Substitutions in a nanobody directed at IQGAP1

The target is the ras GTPase-activating-like protein IQGAP1.

Target sequence: MCCLFELLGLAAVTRINAAIRMGNSEKTMAEMMNPEAQLPEVYAFAADLYQKELATLQQQSHDGNLTHLELSVAVEMFSSVALINRALDSGDVSTVWKQ

Starting nanobody, numbered sequentially along the chain: QVQLVESGGGSVQPGESLRLSCQASGRIISLFAVAWYRQAPGKQRELVARISILGRAAYGDSAWGRFTISRDNTRNTVYLQMTSLNVEDTAVYYCNGLGLSGGPGRRFLTYWGRGTQVTVSS

A model of the two together, with the target as the first chain:
């Protein structure tokens, strides 16, 4: 039986996929940051990275939609890349070890 | 080509426990989000549990409160600890790994193990 959190998560995934498809990085970020999406931490400074890479993955999907699991895996990886890139740019290597 | 290998299946009586293991060739389990699925005869494959690359677990309805998924990357293993087993848990259990390719042309990489039989009977 679907619980309220599963229903909210399914709707959030639908909105995320729609935003990615439109190419609107600001809306994609807003939808991914929505707690109902139940995704790993998302960093606003990397909005272009998420939009570019998620659009590429979405284009390869069977029906043009990424699943919640696929979004979770991708976001977790891209967030790690984003933190590493920021740490390398700033010269602060302490954040890299947390990845 | 990555291979996932399950182990730890077997025959047990109701109420007993089993721990399943999933290992990846090349000792690269840390690169994958891992899920356990099961399929009983005549039924569709269903999600039992999943664990993210960073260790966040989630459970299907059949596993709630009885099963625990965990990962130990130093041992190259994801575990499914099953307790309070009953006859409805009889199935083939499959390990599934989901990761991302490196380099240009990013894509999802999906691999399945061959499965391990779990049988619960008195």
């Amino acid at each position: 039986m679907c619980c309220l959190f599963e229903l909210l998560g399914l709707a959030a995934v639908t909105r995320i996929n729609a935003a990615i498809r439109m190419g609107n990085s600001e809306k994609t970020m807003a939808e991914m940051m929505n707690p109902e999406a139940q995704l790993p931490e998302v960093y606003a400074f990397a909005a272009d990275l998420y939009q570019k890479e998620l659009a590429t993955l979405q284009q390869q999907s069977h029906d043009g939609n990424l699943t919640h699991l696929e979004l979770s895996v991708a976001v977790e990886m891209f967030s790690s890349v984003a933190l590493i890139n920021r740490a390398l740019d700033s010269g602060d290597v302490s954040t890299v070890w947390k990845q | 080509q990555v291979q996932l290998v399950e182990s730890g299946g077997g025959s047990v009586q109701p109420g007993e426990s089993l721990r399943l293991s999933c290992q990846a060739s090349g000792r690269i389990i840390s690169l994958f989000a891992v899920a356990w699925y099961r399929q009983a005869p005549g039924k569709q494959r269903e999600l039992v549990a999943r664990i993210s690359i960073l260790g966040r677990a989630a459970y299907g309805d059949s596993a709630w409160g009885r099963f625990t998924i965990s990962r130990d990357n130093t041992r190259n293993t994801v575990y499914l600890q099953m307790t309070s087993l009953n006859v409805e848990d009889t199935a083939v259990y499959y390990c599934n790994g989901l990761g991302l390719s490196g380099g240009p042309g990013r894509r999802f990489l999906t691999y399945w193990g061959r499965g391990t039989q779990v049988t619960v009977s008195s």

All structures and effects described here are computational predictions, assessed at the binding interface rather than measured.

In the first trial, introducing S52A+F108G is predicted to lower binding sharply. In the starting binder, Ser52 of CDR2 hydrogen-bonds to target Glu76, and Phe108 of CDR3 rests against target Leu57, Glu70 and Ala74. The variant lacks both the hydroxyl and the ring and cannot be placed on the target with confidence. Either loss could be responsible, and the starting design remains the current lead.

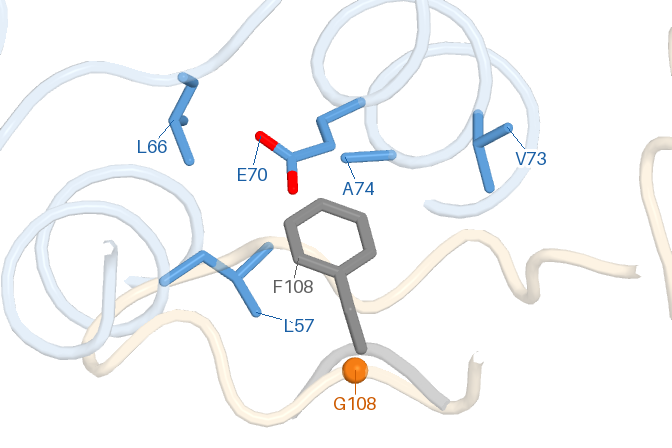
F108G is laid onto the earlier design's pose, with the old side chain gray, the new residue orange, and target Leu57, Leu66, Glu70, Val73 and Ala74 blue. In every panel, a dashed line is a polar contact in that particular model; the description keeps to bonds found in a majority of the models.

For L98F+G102S, the computed verdict is a roughly equivalent binder. At CDR3 position 98, phenylalanine meets the same target residues as leucine: Leu69, Glu70 and Val73. This helical patch appears to accept either hydrophobic side chain. Binder position 102 makes no lasting contact as glycine or serine, and neither substitution is retained here.

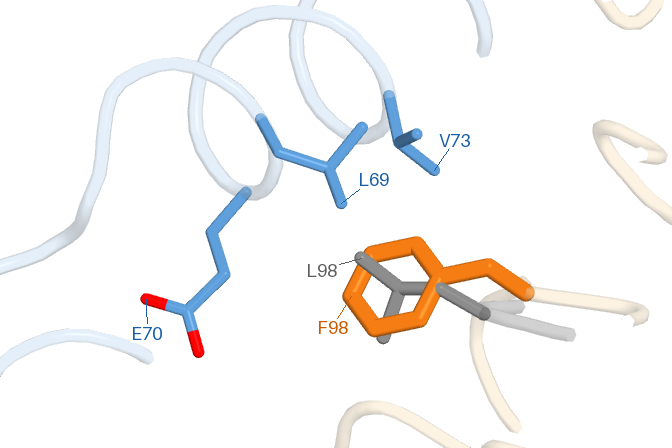
L98F is shown with target Leu69, Glu70 and Val73.

The affinity of G102S+R106I is estimated to be higher than that of the current lead. In CDR3, Arg106 forms a salt bridge with target Glu53 and touches Phe78. Isoleucine gives up the bridge but lies against target Thr56, Leu57 and Phe78, keeping the backbone hydrogen bond to Gln60. Binder Ser102 stays unengaged, and Leu54 loses its backbone bond to target Glu76. Added nonpolar packing may outweigh these losses, although this trial does not separate the substitutions. Both are carried forward.

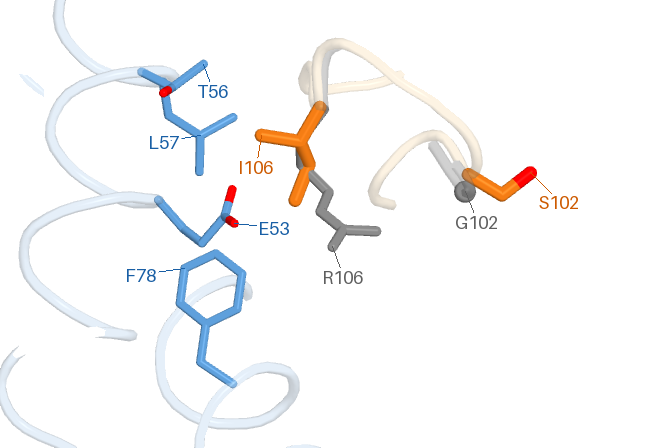
G102S+R106I is shown with target Glu53, Thr56, Leu57 and Phe78.

The model indicates that I53V+L98S weakens the interface. Valine at CDR2 position 53 preserves the backbone hydrogen bond to target Glu76. Binder Ser98, however, only grazes target Leu69 and Val73, where leucine covered these residues and Glu70. A small polar group on this patch is the likelier cause, and a new contact between binder Phe108 and target Leu66 does not compensate.

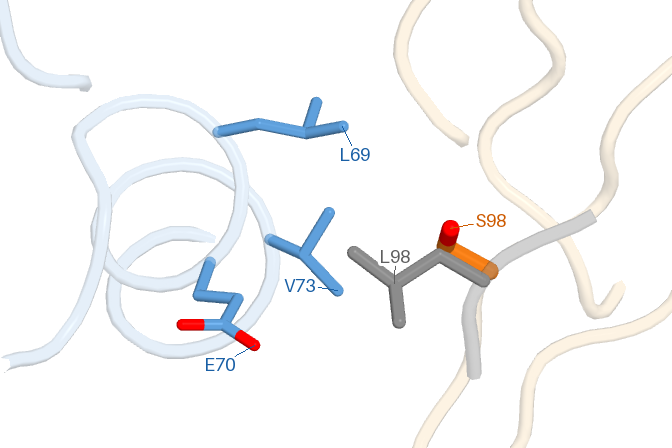
L98S is shown beside target Leu69, Glu70 and Val73.

Introducing S52G is expected to lower binding. Without its hydroxyl, binder residue 52 loses the hydrogen bond to target Glu76 and scarcely reaches that residue. The backbone bond from binder Leu54 to Glu76 returns, but apparently cannot replace a serine donor suited to the carboxylate.

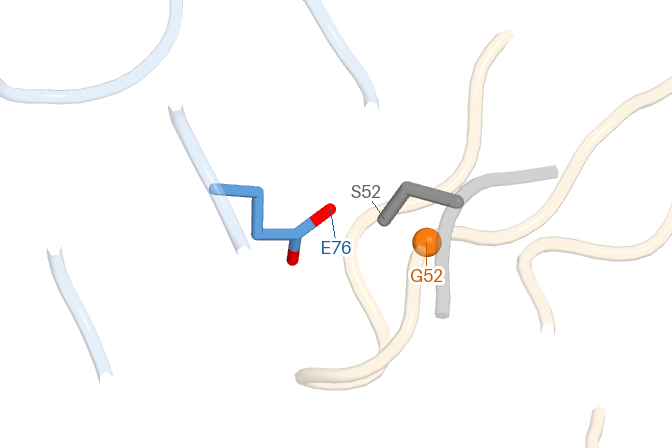
S52G is shown with target Glu76.

For L54K+R107L, the predicted verdict is a greatly impaired binder. In CDR2, Lys54 keeps leucine's contact with target Glu76 and adds a hydrogen bond to Ser80. CDR3 residue 107 only brushes target Leu57 and Gln60, whether arginine or leucine. These contacts do not explain the decline, and neither substitution can be singled out.

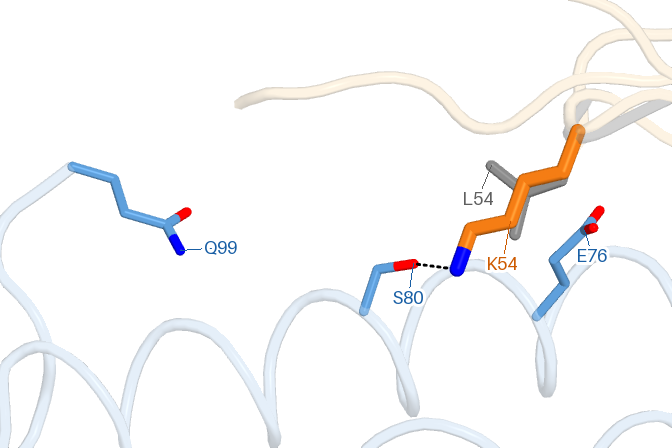
L54K is shown with target Glu76, Ser80 and Gln99.

The affinity of I106Y+F108H is estimated to be far below that of the current lead. Binder Ile106 and Phe108 both adjoin target Leu57, and between them also cover Thr56, Phe78, Glu70 and Ala74. The variant has no reliable bound arrangement, so its contacts are unknown. Tyrosine adds bulk and histidine adds polarity, either of which might suit this largely nonpolar surface poorly.

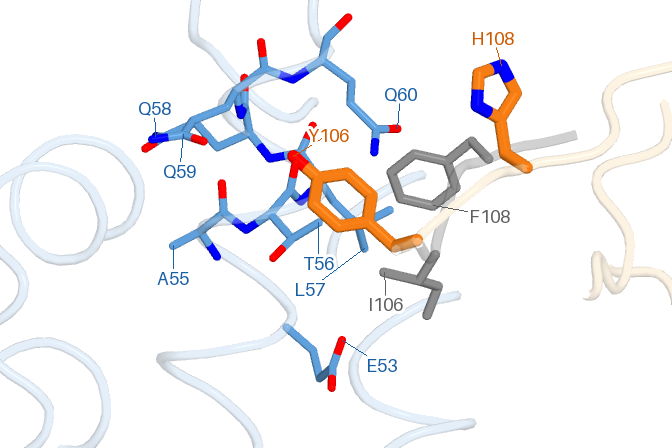
I106Y+F108H is laid onto the earlier design's pose, with target Glu53 and Ala55 through Gln60.

According to the model, L98F alone strengthens the interface. Binder Phe98 again contacts target Leu69, Glu70 and Val73, and its ring may cover them more fully than leucine does. Binder Leu54 regains its backbone bond to target Glu76, and Phe108 reaches target Leu66. This variant differs from the neutral one in the second trial only by R106I, which suggests that isoleucine contributes and that the ring's benefit depends on its surroundings. L98F joins the current lead.

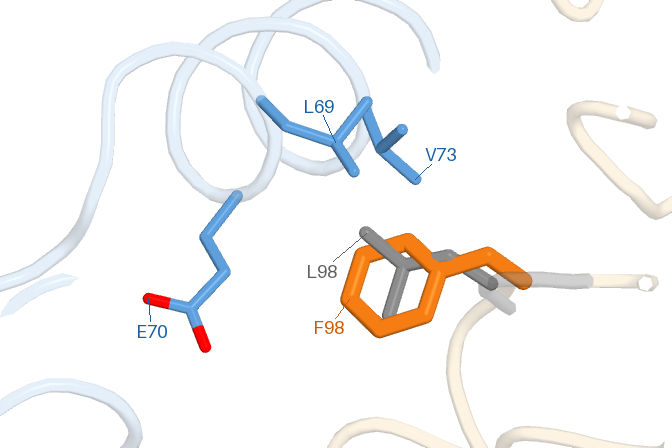
L98F is shown against target Leu69, Glu70 and Val73.

Introducing L31P+L54I is predicted to lower binding substantially. In CDR1, Pro31 sits against target Met77, which leucine only skimmed. Binder Ile54 loses leucine's backbone bond and close packing with target Glu76, leaving faint contacts with Glu76 and Ser80. Branching near the backbone may disturb CDR2, although proline could also distort CDR1.

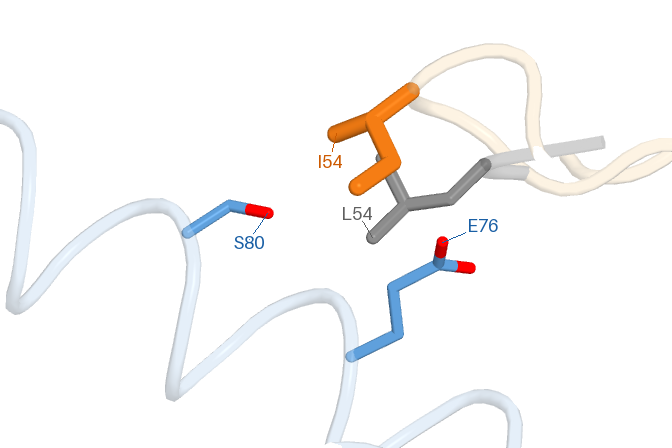
L54I is shown with target Glu76 and Ser80.

For L54S, the computed verdict is an impaired binder. Serine keeps the backbone bond to target Glu76 and adds a side-chain hydrogen bond to it, but leucine's packing disappears, as does the bond from binder Ser52. The new hydroxyl thus seems to replace an existing donor at the cost of nonpolar contact.

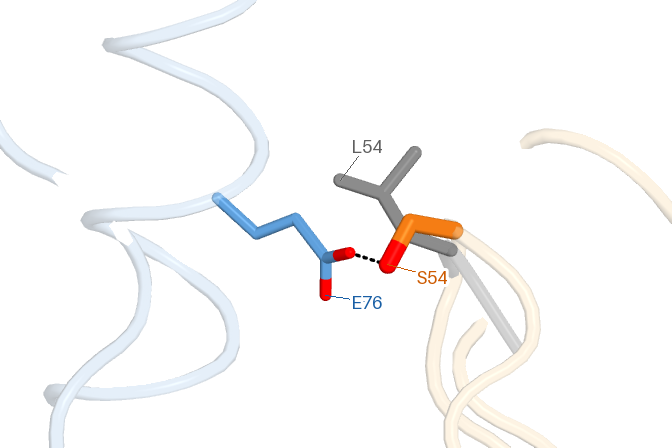
L54S is shown beside target Glu76.

The affinity of S52E is estimated to be lower than that of the current lead. Binder Ser52 donates a hydrogen bond to target Glu76, whereas glutamate finds no stable partner on the target. A carboxylate cannot supply that bond and is probably repelled by Glu76. Together with S52G, this supports a small donor at position 52.

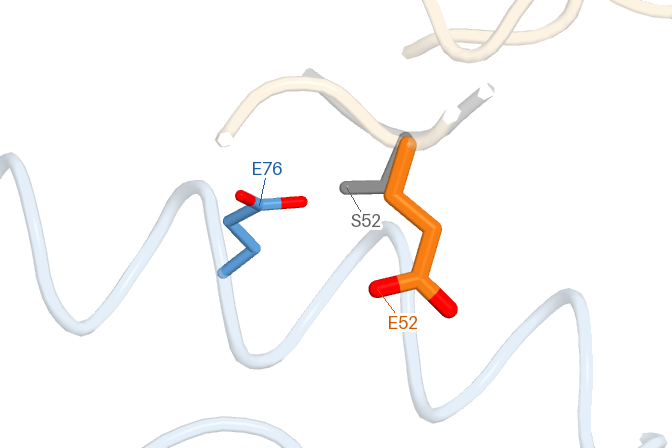
S52E is shown with target Glu76.

The model indicates that F108G severely weakens the interface. In the current lead, the binder's ring spans target Leu57, Leu66, Glu70 and Ala74, and without it no dependable complex emerges. This single substitution marks Phe108 as a likely anchor, though glycine may also loosen the loop. It could by itself account for the first trial's result.

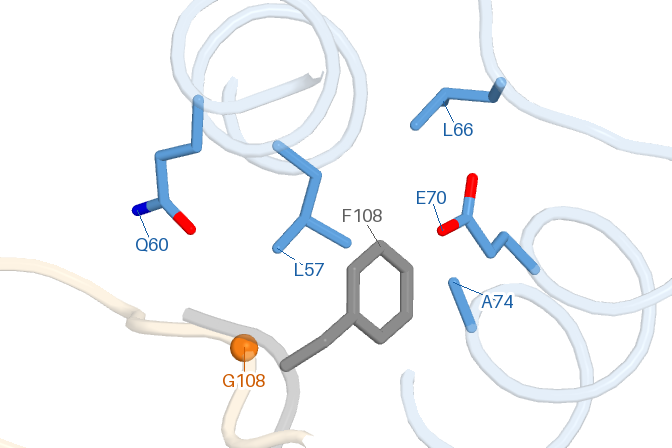
F108G is shown with target Leu57, Gln60, Leu66, Glu70 and Ala74.

Introducing F98V+I106F is expected to lower binding greatly. Binder Val98 retains the partners of Phe98, while Phe106 exchanges target Leu57 for Met77 and keeps Glu53, Phe78 and the backbone bond to Gln60. The binder shifts, and its Arg50 gains a hydrogen bond to the backbone of target Gln38, but its Ser52, Ile53 and Leu54 all lose their bonds to target Glu76. Resizing these CDR3 side chains appears to pull CDR2 out of register.

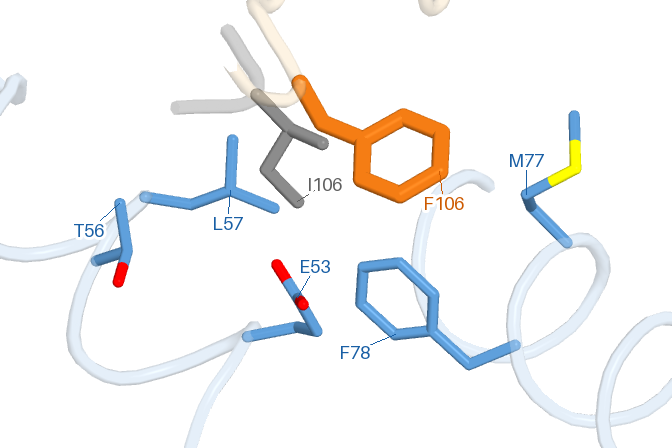
I106F is shown with target Glu53, Thr56, Leu57, Met77 and Phe78.

For I53E+I106L, the predicted verdict is a severely impaired binder. In the current lead, binder Ile53 bonds through its backbone to target Glu76, and Ile106 lies against target Glu53, Leu57 and Phe78. The variant's placement is too uncertain to assign contacts. Because leucine is a conservative replacement, the new negative charge near target Glu76 is the more plausible cause.

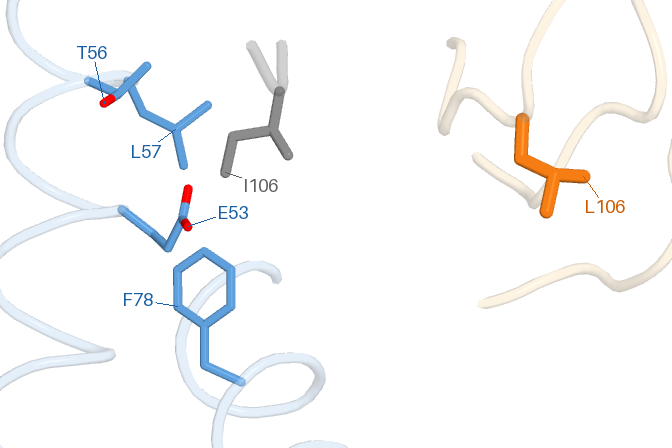
I106L is laid onto the earlier design's pose, with target Glu53, Thr56, Leu57 and Phe78.

The affinity of I53R+A58E is estimated to exceed that of the current lead. Binder Arg53 keeps the backbone bond to target Glu76, lies along Met77, and hydrogen-bonds to Ser80 and the backbone of Gln99. Binder Leu54 also gains contact with Gln99, while CDR2 position 58 has no persistent partner before or after. Arginine's long chain and terminal donors plausibly explain the gain, although it is not tested alone. Both substitutions are carried forward.

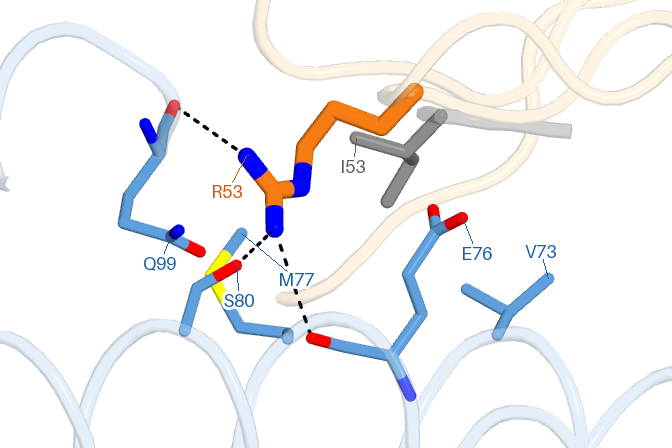
I53R is shown with target Val73, Glu76, Met77, Ser80 and Gln99.

According to the model, L54Q+F108V weakens the interface drastically. Binder Leu54 had fitted against target Glu76 and Gln99, and Phe108 against target Leu57, Glu70 and Ala74, but the variant yields no trustworthy binding geometry. Valine is probably too small to stand in for the ring, and the polar glutamine may contribute as well.

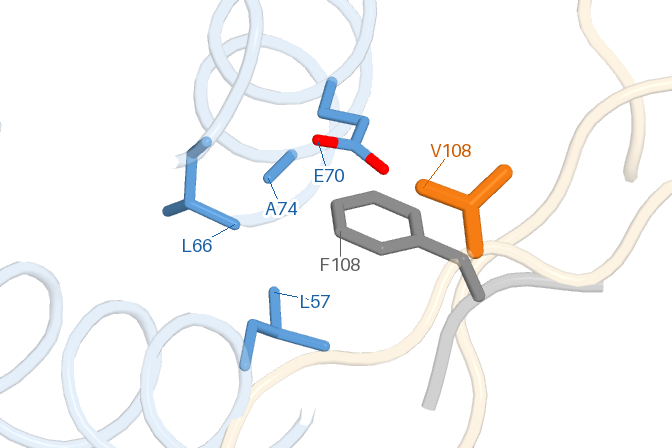
F108V is laid onto the earlier design's pose, with target Leu57, Leu66, Glu70 and Ala74.

Introducing L54S into the current lead, which now carries Arg53, is predicted to lower binding. Serine again bonds to target Glu76 through both backbone and side chain, but gives up the packing against Glu76 and Gln99. Binder Arg53 also loses its bonds to target Ser80 and Gln99. In both backgrounds serine costs neighboring hydrogen bonds, suggesting that leucine helps position the loop.

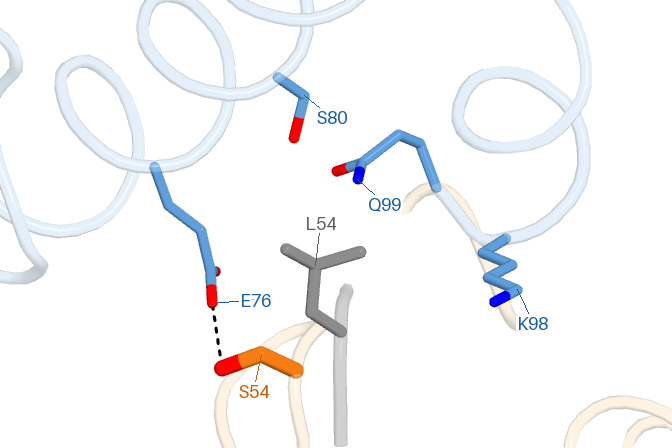
L54S is shown with target Glu76, Ser80, Lys98 and Gln99.

For I106L, the computed verdict is an essentially equivalent binder. Leucine keeps isoleucine's contacts with target Thr56, Leu57 and Phe78 and the backbone bond to Gln60, and also touches target Glu53. The site seems to accept either aliphatic isomer, which points further to I53E as the liability in the earlier pair, although the background differs. The current lead keeps Ile106.

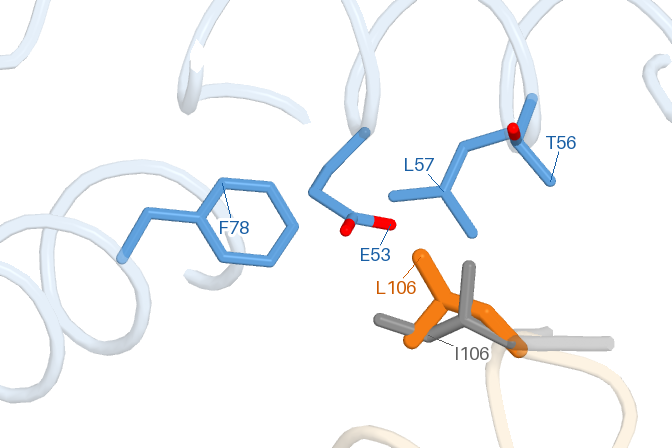
I106L is shown with target Glu53, Thr56, Leu57 and Phe78.

The best design overall carries I53R+A58E+L98F+G102S+R106I. Its interface is modelled with confidence, and it is predicted to bind far better than the starting nanobody.

Final sequence: QVQLVESGGGSVQPGESLRLSCQASGRIISLFAVAWYRQAPGKQRELVARISRLGRAEYGDSAWGRFTISRDNTRNTVYLQMTSLNVEDTAVYYCNGFGLSSGPGIRFLTYWGRGTQVTVSS

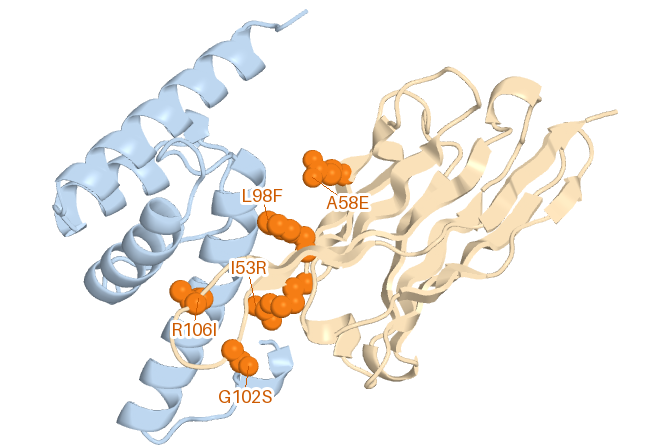
The whole final complex is shown with the target pale blue, the binder pale orange, and the side chains that differ from the start as orange spheres.

The predictions favor a binder that covers the target's helices with hydrophobic CDR3 side chains. Phenylalanine is preferred at binder position 108, over target Leu57, Glu70 and Ala74, and every variant lacking it loses a well-defined complex. Binder position 98 favors a large hydrophobic residue against target Leu69 and Val73, with phenylalanine ahead of leucine once Ile106 is present. Position 106 suits isoleucine or leucine beside target Leu57 and Phe78, and the original salt bridge appears dispensable. Binder Leu100 contacts target Leu57, Ala74, Met77 and Phe78, and binder Arg50 meets target Leu69, but alternatives to both are untested.

In CDR2, the predictions favor hydrogen bonds converging on target Glu76 from the binder's Ser52 hydroxyl and the backbone at positions 53 and 54. Leucine is preferred at 54, and arginine at 53, introduced together with Glu58, extends the interface to target Met77, Ser80 and Gln99. The predictions argue against acidic binder residues at 52 and probably 53, small or polar replacements at 98 and 108, and trading the packing of Leu54 for an extra hydrogen bond. Aromatic residues at 106 also warrant caution, although they appear only in paired substitutions.